Student: The target is a DUF2835 family protein from Alteromonadaceae, and the site spans strands, loops and a little helix. The binder is an antibody Fv.

Target sequence: MKTYTFTLNMPYAECQDLYAEQIRFVIVRAHTGEKLQLPKENLKRFLLPNGLVGHFELKVNAQNKIISLQKLHIL

Starting Fv: VH: QVQLVQSGAEVKKPGASVKVSCKASGYTFTDFEMHWVRQAPGQGLEWMGWIDPESGKTNYAQKVQGRVTMTADTSTSTAYMDLRSLRSDDTAVYYCARNILGKGPDVWGQGTTVTVSS VL: DIVMTQTPLSLSVTPGQPASISCKSSQSFLRPLLILLIYWYLQKPGQPPQLLIYENSNRASGVPDRFSGSGSGTDFTLKISRVEAEDVGIYYCMQDLVTPYTFGQGTKVEIK

Predicted structure:
């Protein structure tokens, strides 16, 4: 089990790639430096009118199957 | 151990169809996409499409769109690629490959030679 | 379609000497969430392709450390620090960022 965290702060206008049919995956950079390939649908559900904003936790198993992706609460 | 075993070689005439099978073992079949890639004699690799065995969703390369159907039988852990209206330029070795997110196609089948000749 | 162009197309190497293969993409992606990450495969004679390098620079399991990948943007390189007889075959780069997924045309590596 591997856990990664990353931060996104993208205005709605910059999220166009989440809707492009030819693009299945997006790349985010973990706080530890890794580039993570994610199905765009996993991020799309967090898209709000103010954009894609938040701190996220990704858990994957040893075969890189996504176990969970959740938005961490910002206080 | 992860293994993909494909069906045997096929010889077909133009206009016929071919269905190649790919039996998976050593992993949870429904957890990963299956990709199909072909290689014409003396040529490079050409991606044909993928199937998600869990949902049945597919994506086909435009070059074969309309002539290809990819299916998966979860009860036998077997993926299938059905190519119709065969032409001589469909002569190739057809590979199935398991795709791991972030690592790409990592385990490939042994290949299935399909020869299309009059 | 993204075209991946490999150079050289053929390489004859004395055993124990280094080899270097270039892969260049026809497009750059410099937008948030779009970074081109490529894969390297070796196809030994009579065998299916086998994964060597994923996401530019990570070695697949069981791949010797004489193989290394580097590059970013549109320019990527596979290096073999000391070519051995078992390294003979055709090397392909691949991209999976934008469908259709595409391979380079291949680089044949032979022992001199």
């Amino acid at each position: 089990m591997k856990t990664y965290t990353f931060t996104l702060n993208m205005p709605y206008a910059e999220c166009q790639d989440l809707y492009a049919e030819q693009i299945r995956f997006v790349i985010v950079r973990a706080h530890t430096g890794e580039k993570l390939q994610l199905p765009k649908e996993n991020l799309k559900r967090f898209l709000l009118p103010n954009g894609l904003v938040g701190h996220f936790e990704l858990k994957v198993n040893a075969q890189n199957k996504i176990i969970s992706l959740q938005k961490l609460h910002i206080l | 151990q992860v293994q993909l075993v494909q069906s045997g070689a096929e010889v077909k005439k133009p206009g016929a169809s071919v269905k190649v099978s790919c039996k998976a073992s050593g992993y949870t079949f429904t957890d990963f996409e299956m990709h199909w890639v072909r290689q014409a004699p003396g040529q490079g690799l050409e991606w044909m499409g993928w199937i998600d065995p869990e949902s049945g969703k597919t994506n086909y390369a435009q070059k074969v769109q309309g002539r290809v159907t990819m299916t998966a039988d979860t009860s036998t852990s077997t993926a299938y690629m059905d190519l119709r209206s065969l032409r001589s330029d469909d002569t190739a070795v057809y590979y199935c490959a398991r795709n791991i997110l972030g690592k790409g196609p990592d385990v490939w089948g042994q290949g299935t030679t399909v020869t299309v000749s009059s | 379609d993204i075209v991946m162009t490999q150079t050289p197309l053929s390489l004859s190497v004395t055993p124990g000497q280094p080899a270097s293969i270039s892969c260049k993409s026809s497009q750059s992606f410099l937008r948030p969430l779009l970074i081109l990450l490529i894969y390297w495969y070796l196809q030994k004679p009579g065998q299916p392709p086998q994964l060597l390098i994923y996401e530019n620079s990570n070695r697949a399991s069981g791949v010797p450390d004489r193989f290394s990948g580097s590059g970013s943007g549109t320019d990527f390189t596979l290096k073999i620090s000391r070519v051995e007889a078992e390294d003979v075959g055709i090397y392909y780069c691949m991209q999976d960022l934008v469908t259709p997924y595409t391979f380079g045309q291949g680089t044949k590596v032979e022992i001199k």

How should I read the results?

Tutor: Every structure and effect on binding here is computed, not measured. HC and LC mark the antibody's heavy and light chains, each numbered sequentially. Each step mutates the parent, meaning the best design so far.

Student: Does HC Lys103Thr improve complementarity with the target?

Tutor: No, predicted binding worsens. This CDR-H3 lysine only grazes target Asn64, and the threonine variant cannot be placed reliably, so the contacts don't explain the loss.

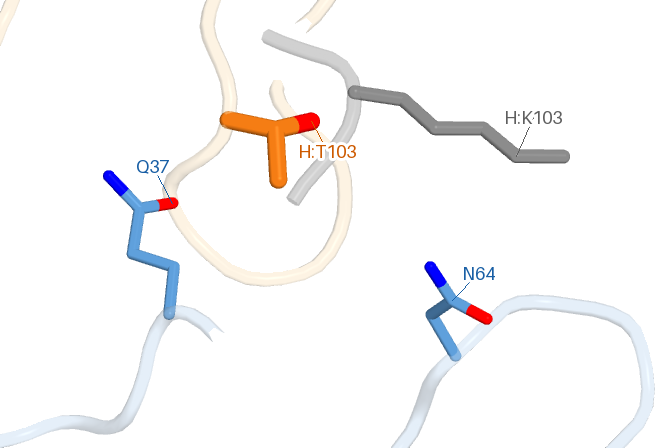
HC Lys103Thr, laid onto the parent's pose near target Gln37 and Asn64, with the old side chain gray, the new one orange and target residues blue. Each close-up shows one of several predicted models, with close polar atoms joined by dashes; the text counts only contacts that most of the models share.

Student: Is binding stronger or weaker with LC Ile35Lys?

Tutor: Weaker, by prediction. The CDR-L1 isoleucine rests against target Ile27, while the lysine variant has no dependable pose. Positive charge may be unwelcome near target Arg29 and Lys35.

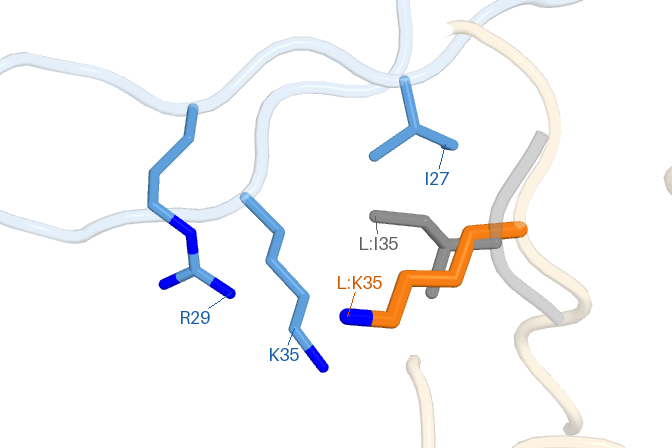
LC Ile35Lys with target Ile27, Arg29 and Lys35.

Student: Is LC Asp96Ser a stronger binder than the parent?

Tutor: No, it is predicted to be weaker. The CDR-L3 aspartate hydrogen-bonds to target Gln37. Serine, shorter and uncharged, may be unable to replace it, though the variant's placement is uncertain.

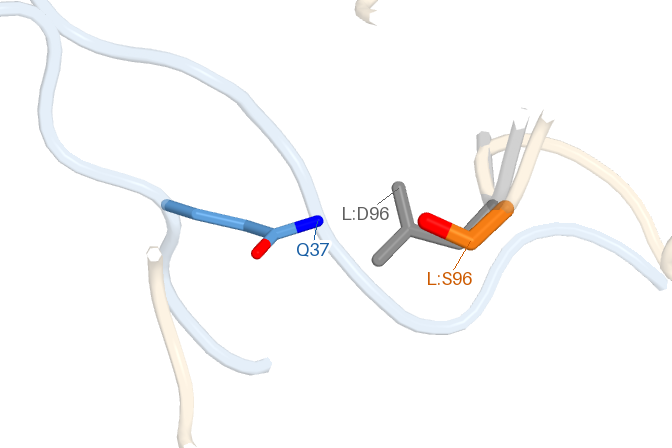
LC Asp96Ser with target Gln37.

Student: How would you characterise the effect of HC Gly102Ala?

Tutor: Unfavourable: modelled binding suffers. The glycine's backbone hydrogen-bonds to target Gln37, and with alanine no trustworthy pose emerges. An added methyl could crowd that approach or alter the bend of CDR-H3.

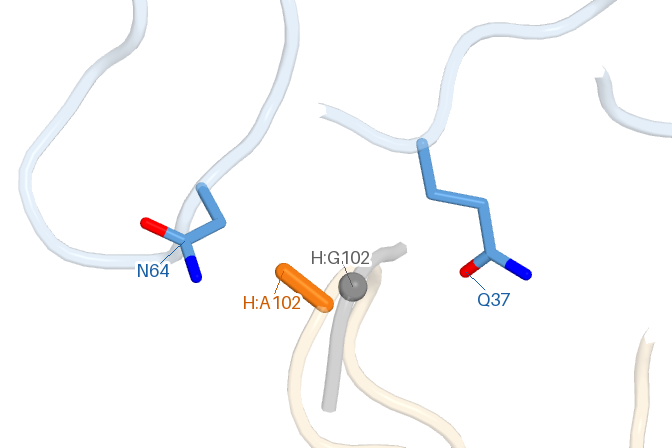
HC Gly102Ala with target Gln37 and Asn64.

Student: Does LC Ile35Glu improve the fit at the interface?

Tutor: Yes, predicted binding improves greatly, and this becomes the parent. Glutamate keeps the contact with target Ile27 and also lies against target Lys35, forming a salt bridge. Charge pairing probably drives the gain, which fits lysine's poor showing here. Elsewhere, LC Asp96 gains packing with target Phe25 and LC Tyr101 with target Arg24, while LC Pro32 leaves target Met10.

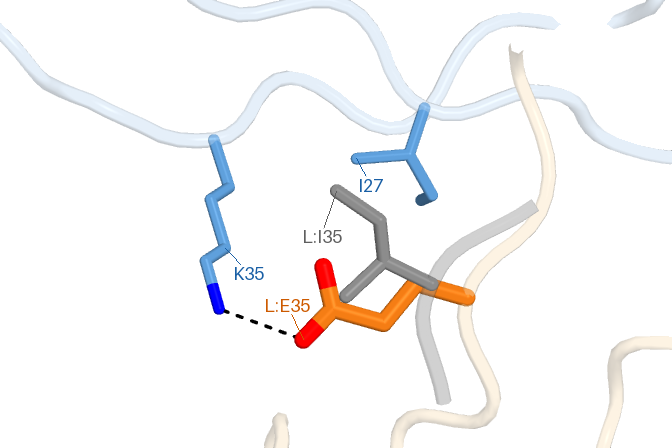
LC Ile35Glu with target Ile27 and Lys35.

Student: Stronger or weaker for HC Ile100Gly?

Tutor: Weaker, as computed. Isoleucine leans on target Gln63, whereas glycine makes no lasting contact. The backbone hydrogen bonds from HC Leu101 to target Asn64 and from HC Gly102 to target Gln37 also disappear, suggesting that glycine loosens this stretch of CDR-H3.

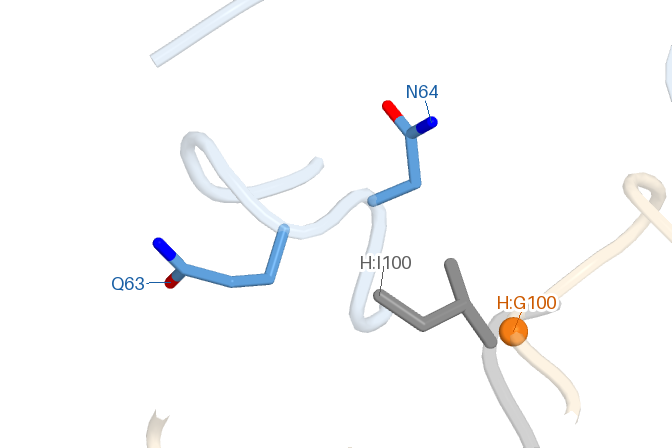
HC Ile100Gly with target Gln63 and Asn64.

Student: Does LC Tyr101Leu bind more strongly than the parent?

Tutor: Yes, it is predicted to, and it is carried forward. Tyrosine both touches and hydrogen-bonds to target Arg24; leucine keeps only the packing. However, LC Asp96 trades its contacts with target Phe25 and Gln37 for a salt bridge and a backbone hydrogen bond to that arginine. LC Leu97 also meets target Phe25, while HC Trp50 loses the arginine. The smaller side chain may let CDR-L3 settle more closely around it.

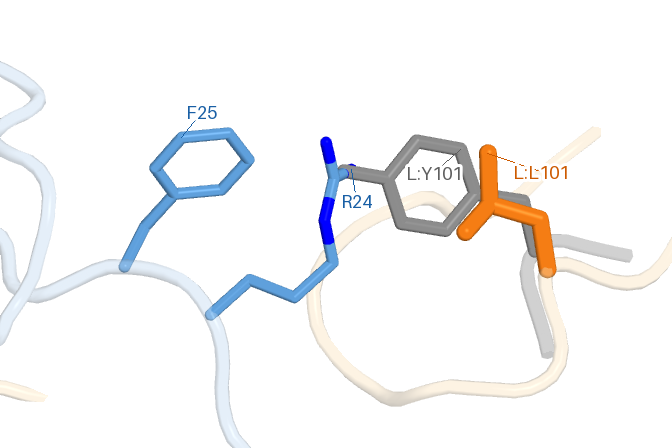
LC Tyr101Leu with target Arg24 and Phe25.

Student: What is the effect of LC Glu35Arg?

Tutor: Very unfavourable: predicted binding falls sharply. Arginine touches target Ile27, but gives up the salt bridge to target Lys35 and brings a like charge close to target Arg29. With both lysine and arginine faring poorly, this patch appears to prefer an acidic partner.

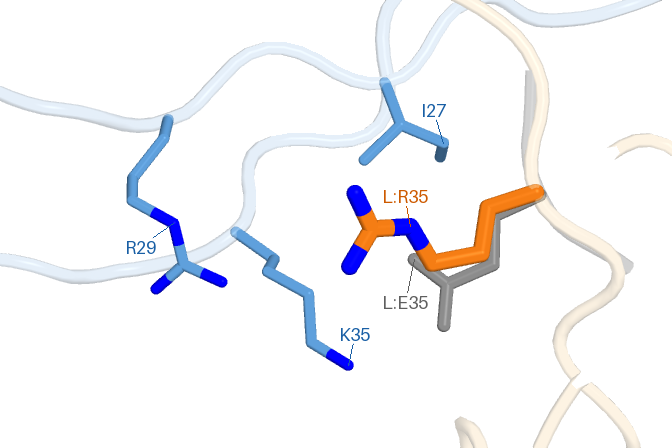
LC Glu35Arg with target Ile27, Arg29 and Lys35.

Student: Does HC Glu33Ala improve complementarity?

Tutor: No, computed binding worsens. The CDR-H1 glutamate forms a salt bridge with target Arg24, and alanine has no consistent contact. That arginine seems to benefit from this acid even with LC Asp96 nearby.

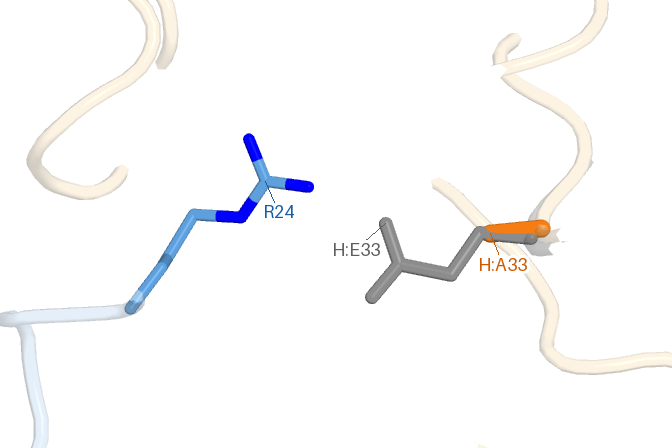
HC Glu33Ala with target Arg24.

Student: Which word suits LC Val98Arg, stronger or weaker?

Tutor: Weaker, in the prediction. Valine sits against target Gln22. Arginine keeps that contact, adds a hydrogen bond to it and reaches target Ile23, but the salt bridge between LC Asp96 and target Arg24 is lost. That loss may outweigh the additions.

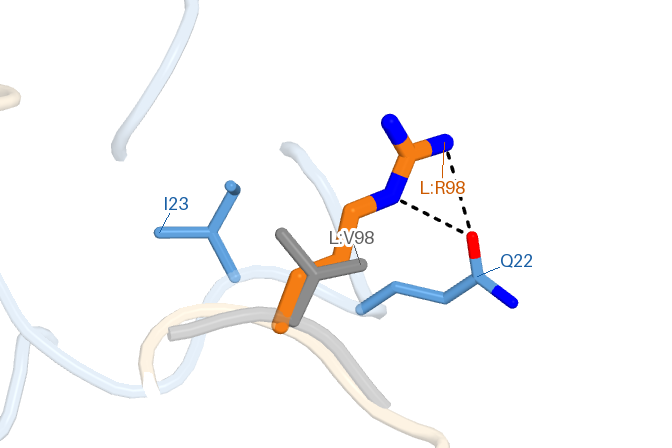
LC Val98Arg with target Gln22 and Ile23.

Student: Is LC Arg31Phe a stronger binder than the parent?

Tutor: No, it is expected to be weaker. Arginine forms a salt bridge with Asp17 on the target's helix. Phenylalanine instead spreads over target Met10, Glu14, Cys15 and Asp17. Covering acidic residues with a nonpolar ring is probably a poor exchange for a charge partner.

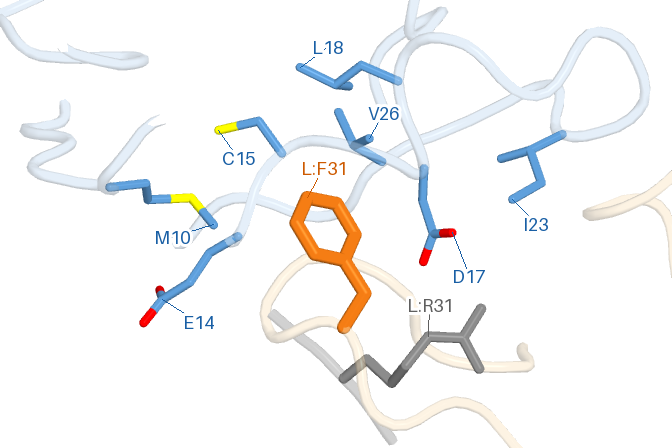
LC Arg31Phe with target residues including Met10, Glu14, Cys15 and Asp17.

Student: How does HC Leu101Tyr affect binding?

Tutor: Unfavourably, as modelled. Leucine nestles among target Phe25, Gln37, Pro39 and Ile66. Tyrosine retains the backbone hydrogen bond to target Asn64 but loses the packing with target Gln37 and Ile66, and LC Asp96 loses its salt bridge. The rigid, larger ring probably fits this space less well.

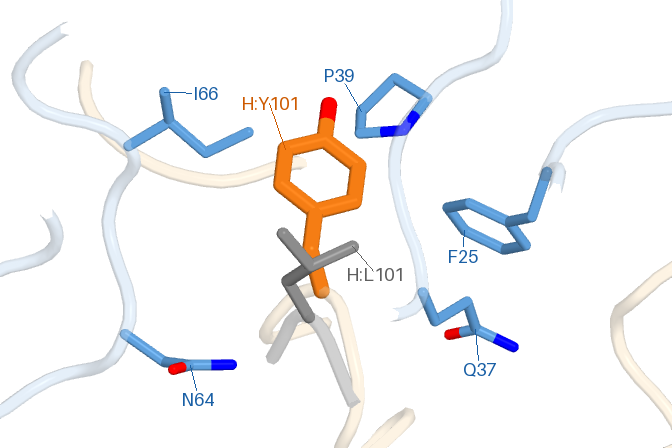
HC Leu101Tyr with target Phe25, Gln37, Pro39, Asn64 and Ile66.

Student: Does LC Leu101Arg make a better match for the target?

Tutor: No, predicted binding worsens. Leucine lies against target Arg24, while the new arginine finds no stable partner. LC Asp96 and LC Leu97 also lose their bonds to target Arg24. A second positive charge here plausibly disrupts the whole arrangement.

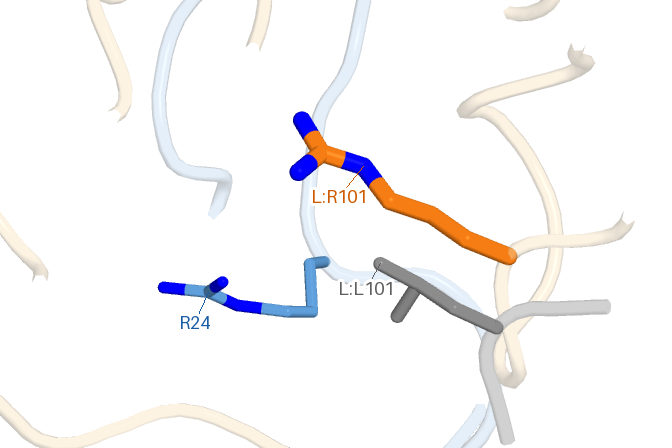
LC Leu101Arg with target Arg24.

Student: Is LC Leu34Tyr stronger or weaker?

Tutor: Weaker, by computation. Leucine contacts target Asp17 and Ile23. Tyrosine keeps both, adds target Val26 and hydrogen-bonds to the backbone of target Leu18. These added contacts leave the decline unexplained.

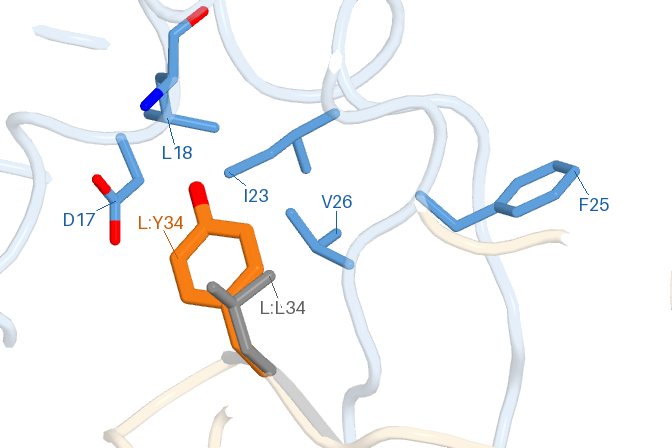
LC Leu34Tyr with target Asp17, Leu18, Ile23, Phe25 and Val26.

Student: Does LC Leu33Ile bind more tightly than the parent?

Tutor: No, it is predicted to bind more weakly. Both residues touch target Met10 and Val26 and pair backbone to backbone with target Ile27, so the contacts reveal no cause. Isoleucine branches closer to the backbone, which might strain that pairing.

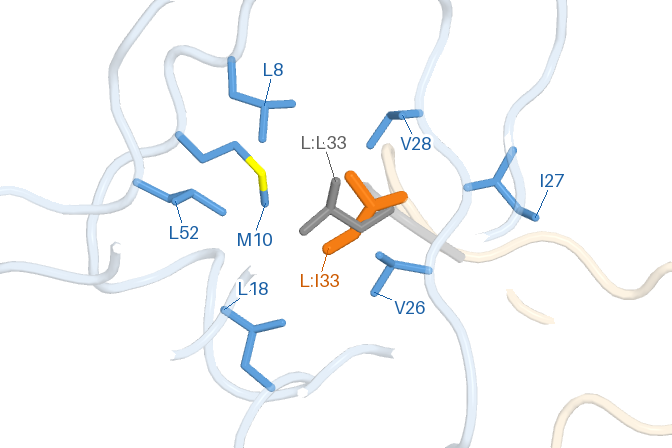
LC Leu33Ile with target residues including Met10, Val26 and Ile27.

Student: How would you characterise HC Phe32His?

Tutor: Favourable: predicted binding improves, and the mutation is kept. Phenylalanine contacts target Gln63 and Lys65, and histidine retains only the glutamine, while LC Asp96 regains target Phe25. A smaller, more polar ring may suit this polar loop, though the contacts alone don't establish why.

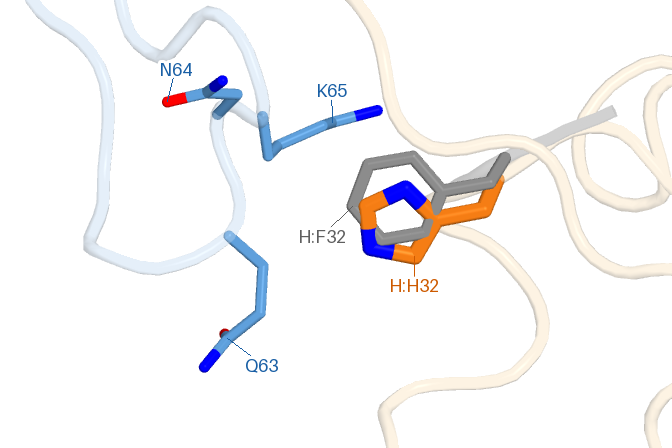
HC Phe32His with target Gln63, Asn64 and Lys65.

Student: Which design ranks best overall?

Tutor: The one combining LC Ile35Glu, LC Tyr101Leu and HC Phe32His. Its predicted binding is far better than the starting design's, and its interface is modelled with confidence.

Its sequence: VH: QVQLVQSGAEVKKPGASVKVSCKASGYTFTDHEMHWVRQAPGQGLEWMGWIDPESGKTNYAQKVQGRVTMTADTSTSTAYMDLRSLRSDDTAVYYCARNILGKGPDVWGQGTTVTVSS VL: DIVMTQTPLSLSVTPGQPASISCKSSQSFLRPLLELLIYWYLQKPGQPPQLLIYENSNRASGVPDRFSGSGSGTDFTLKISRVEAEDVGIYYCMQDLVTPLTFGQGTKVEIK

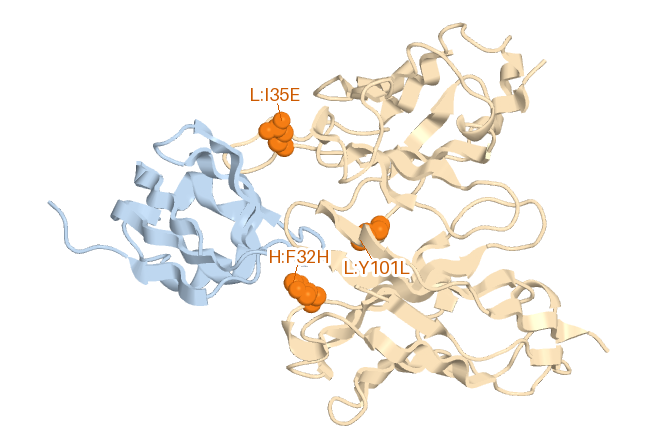
The whole final complex, with the target pale blue, the binder pale orange and side chains that differ from the start as orange spheres.

Student: So what does this target want from a binder?

Tutor: The predictions favour matched charges, most clearly glutamate at LC 35 facing target Lys35. They also favour HC Glu33 opposite target Arg24 and LC Arg31 opposite target Asp17. HC Asp31 and HC Glu54 pair with target Lys65, though no step tests them.

For packing, they favour leucine at HC 101 beside target Phe25 and Ile66, at LC 101 against target Arg24, and at LC 33 and LC 34 in CDR-L1. Histidine is preferred to phenylalanine at HC 32. HC Ile100 and HC Gly102 appear to support CDR-H3's backbone hydrogen bonds, while LC Asp96 and LC Val98 help seat CDR-L3 along target Gln22 to Phe25.

They argue against positive charge at LC 35, LC 98 or LC 101, against replacing HC Lys103 with threonine, and against trading a salt bridge or a well-fitted leucine for a bulky aromatic ring, even one that touches more of the target.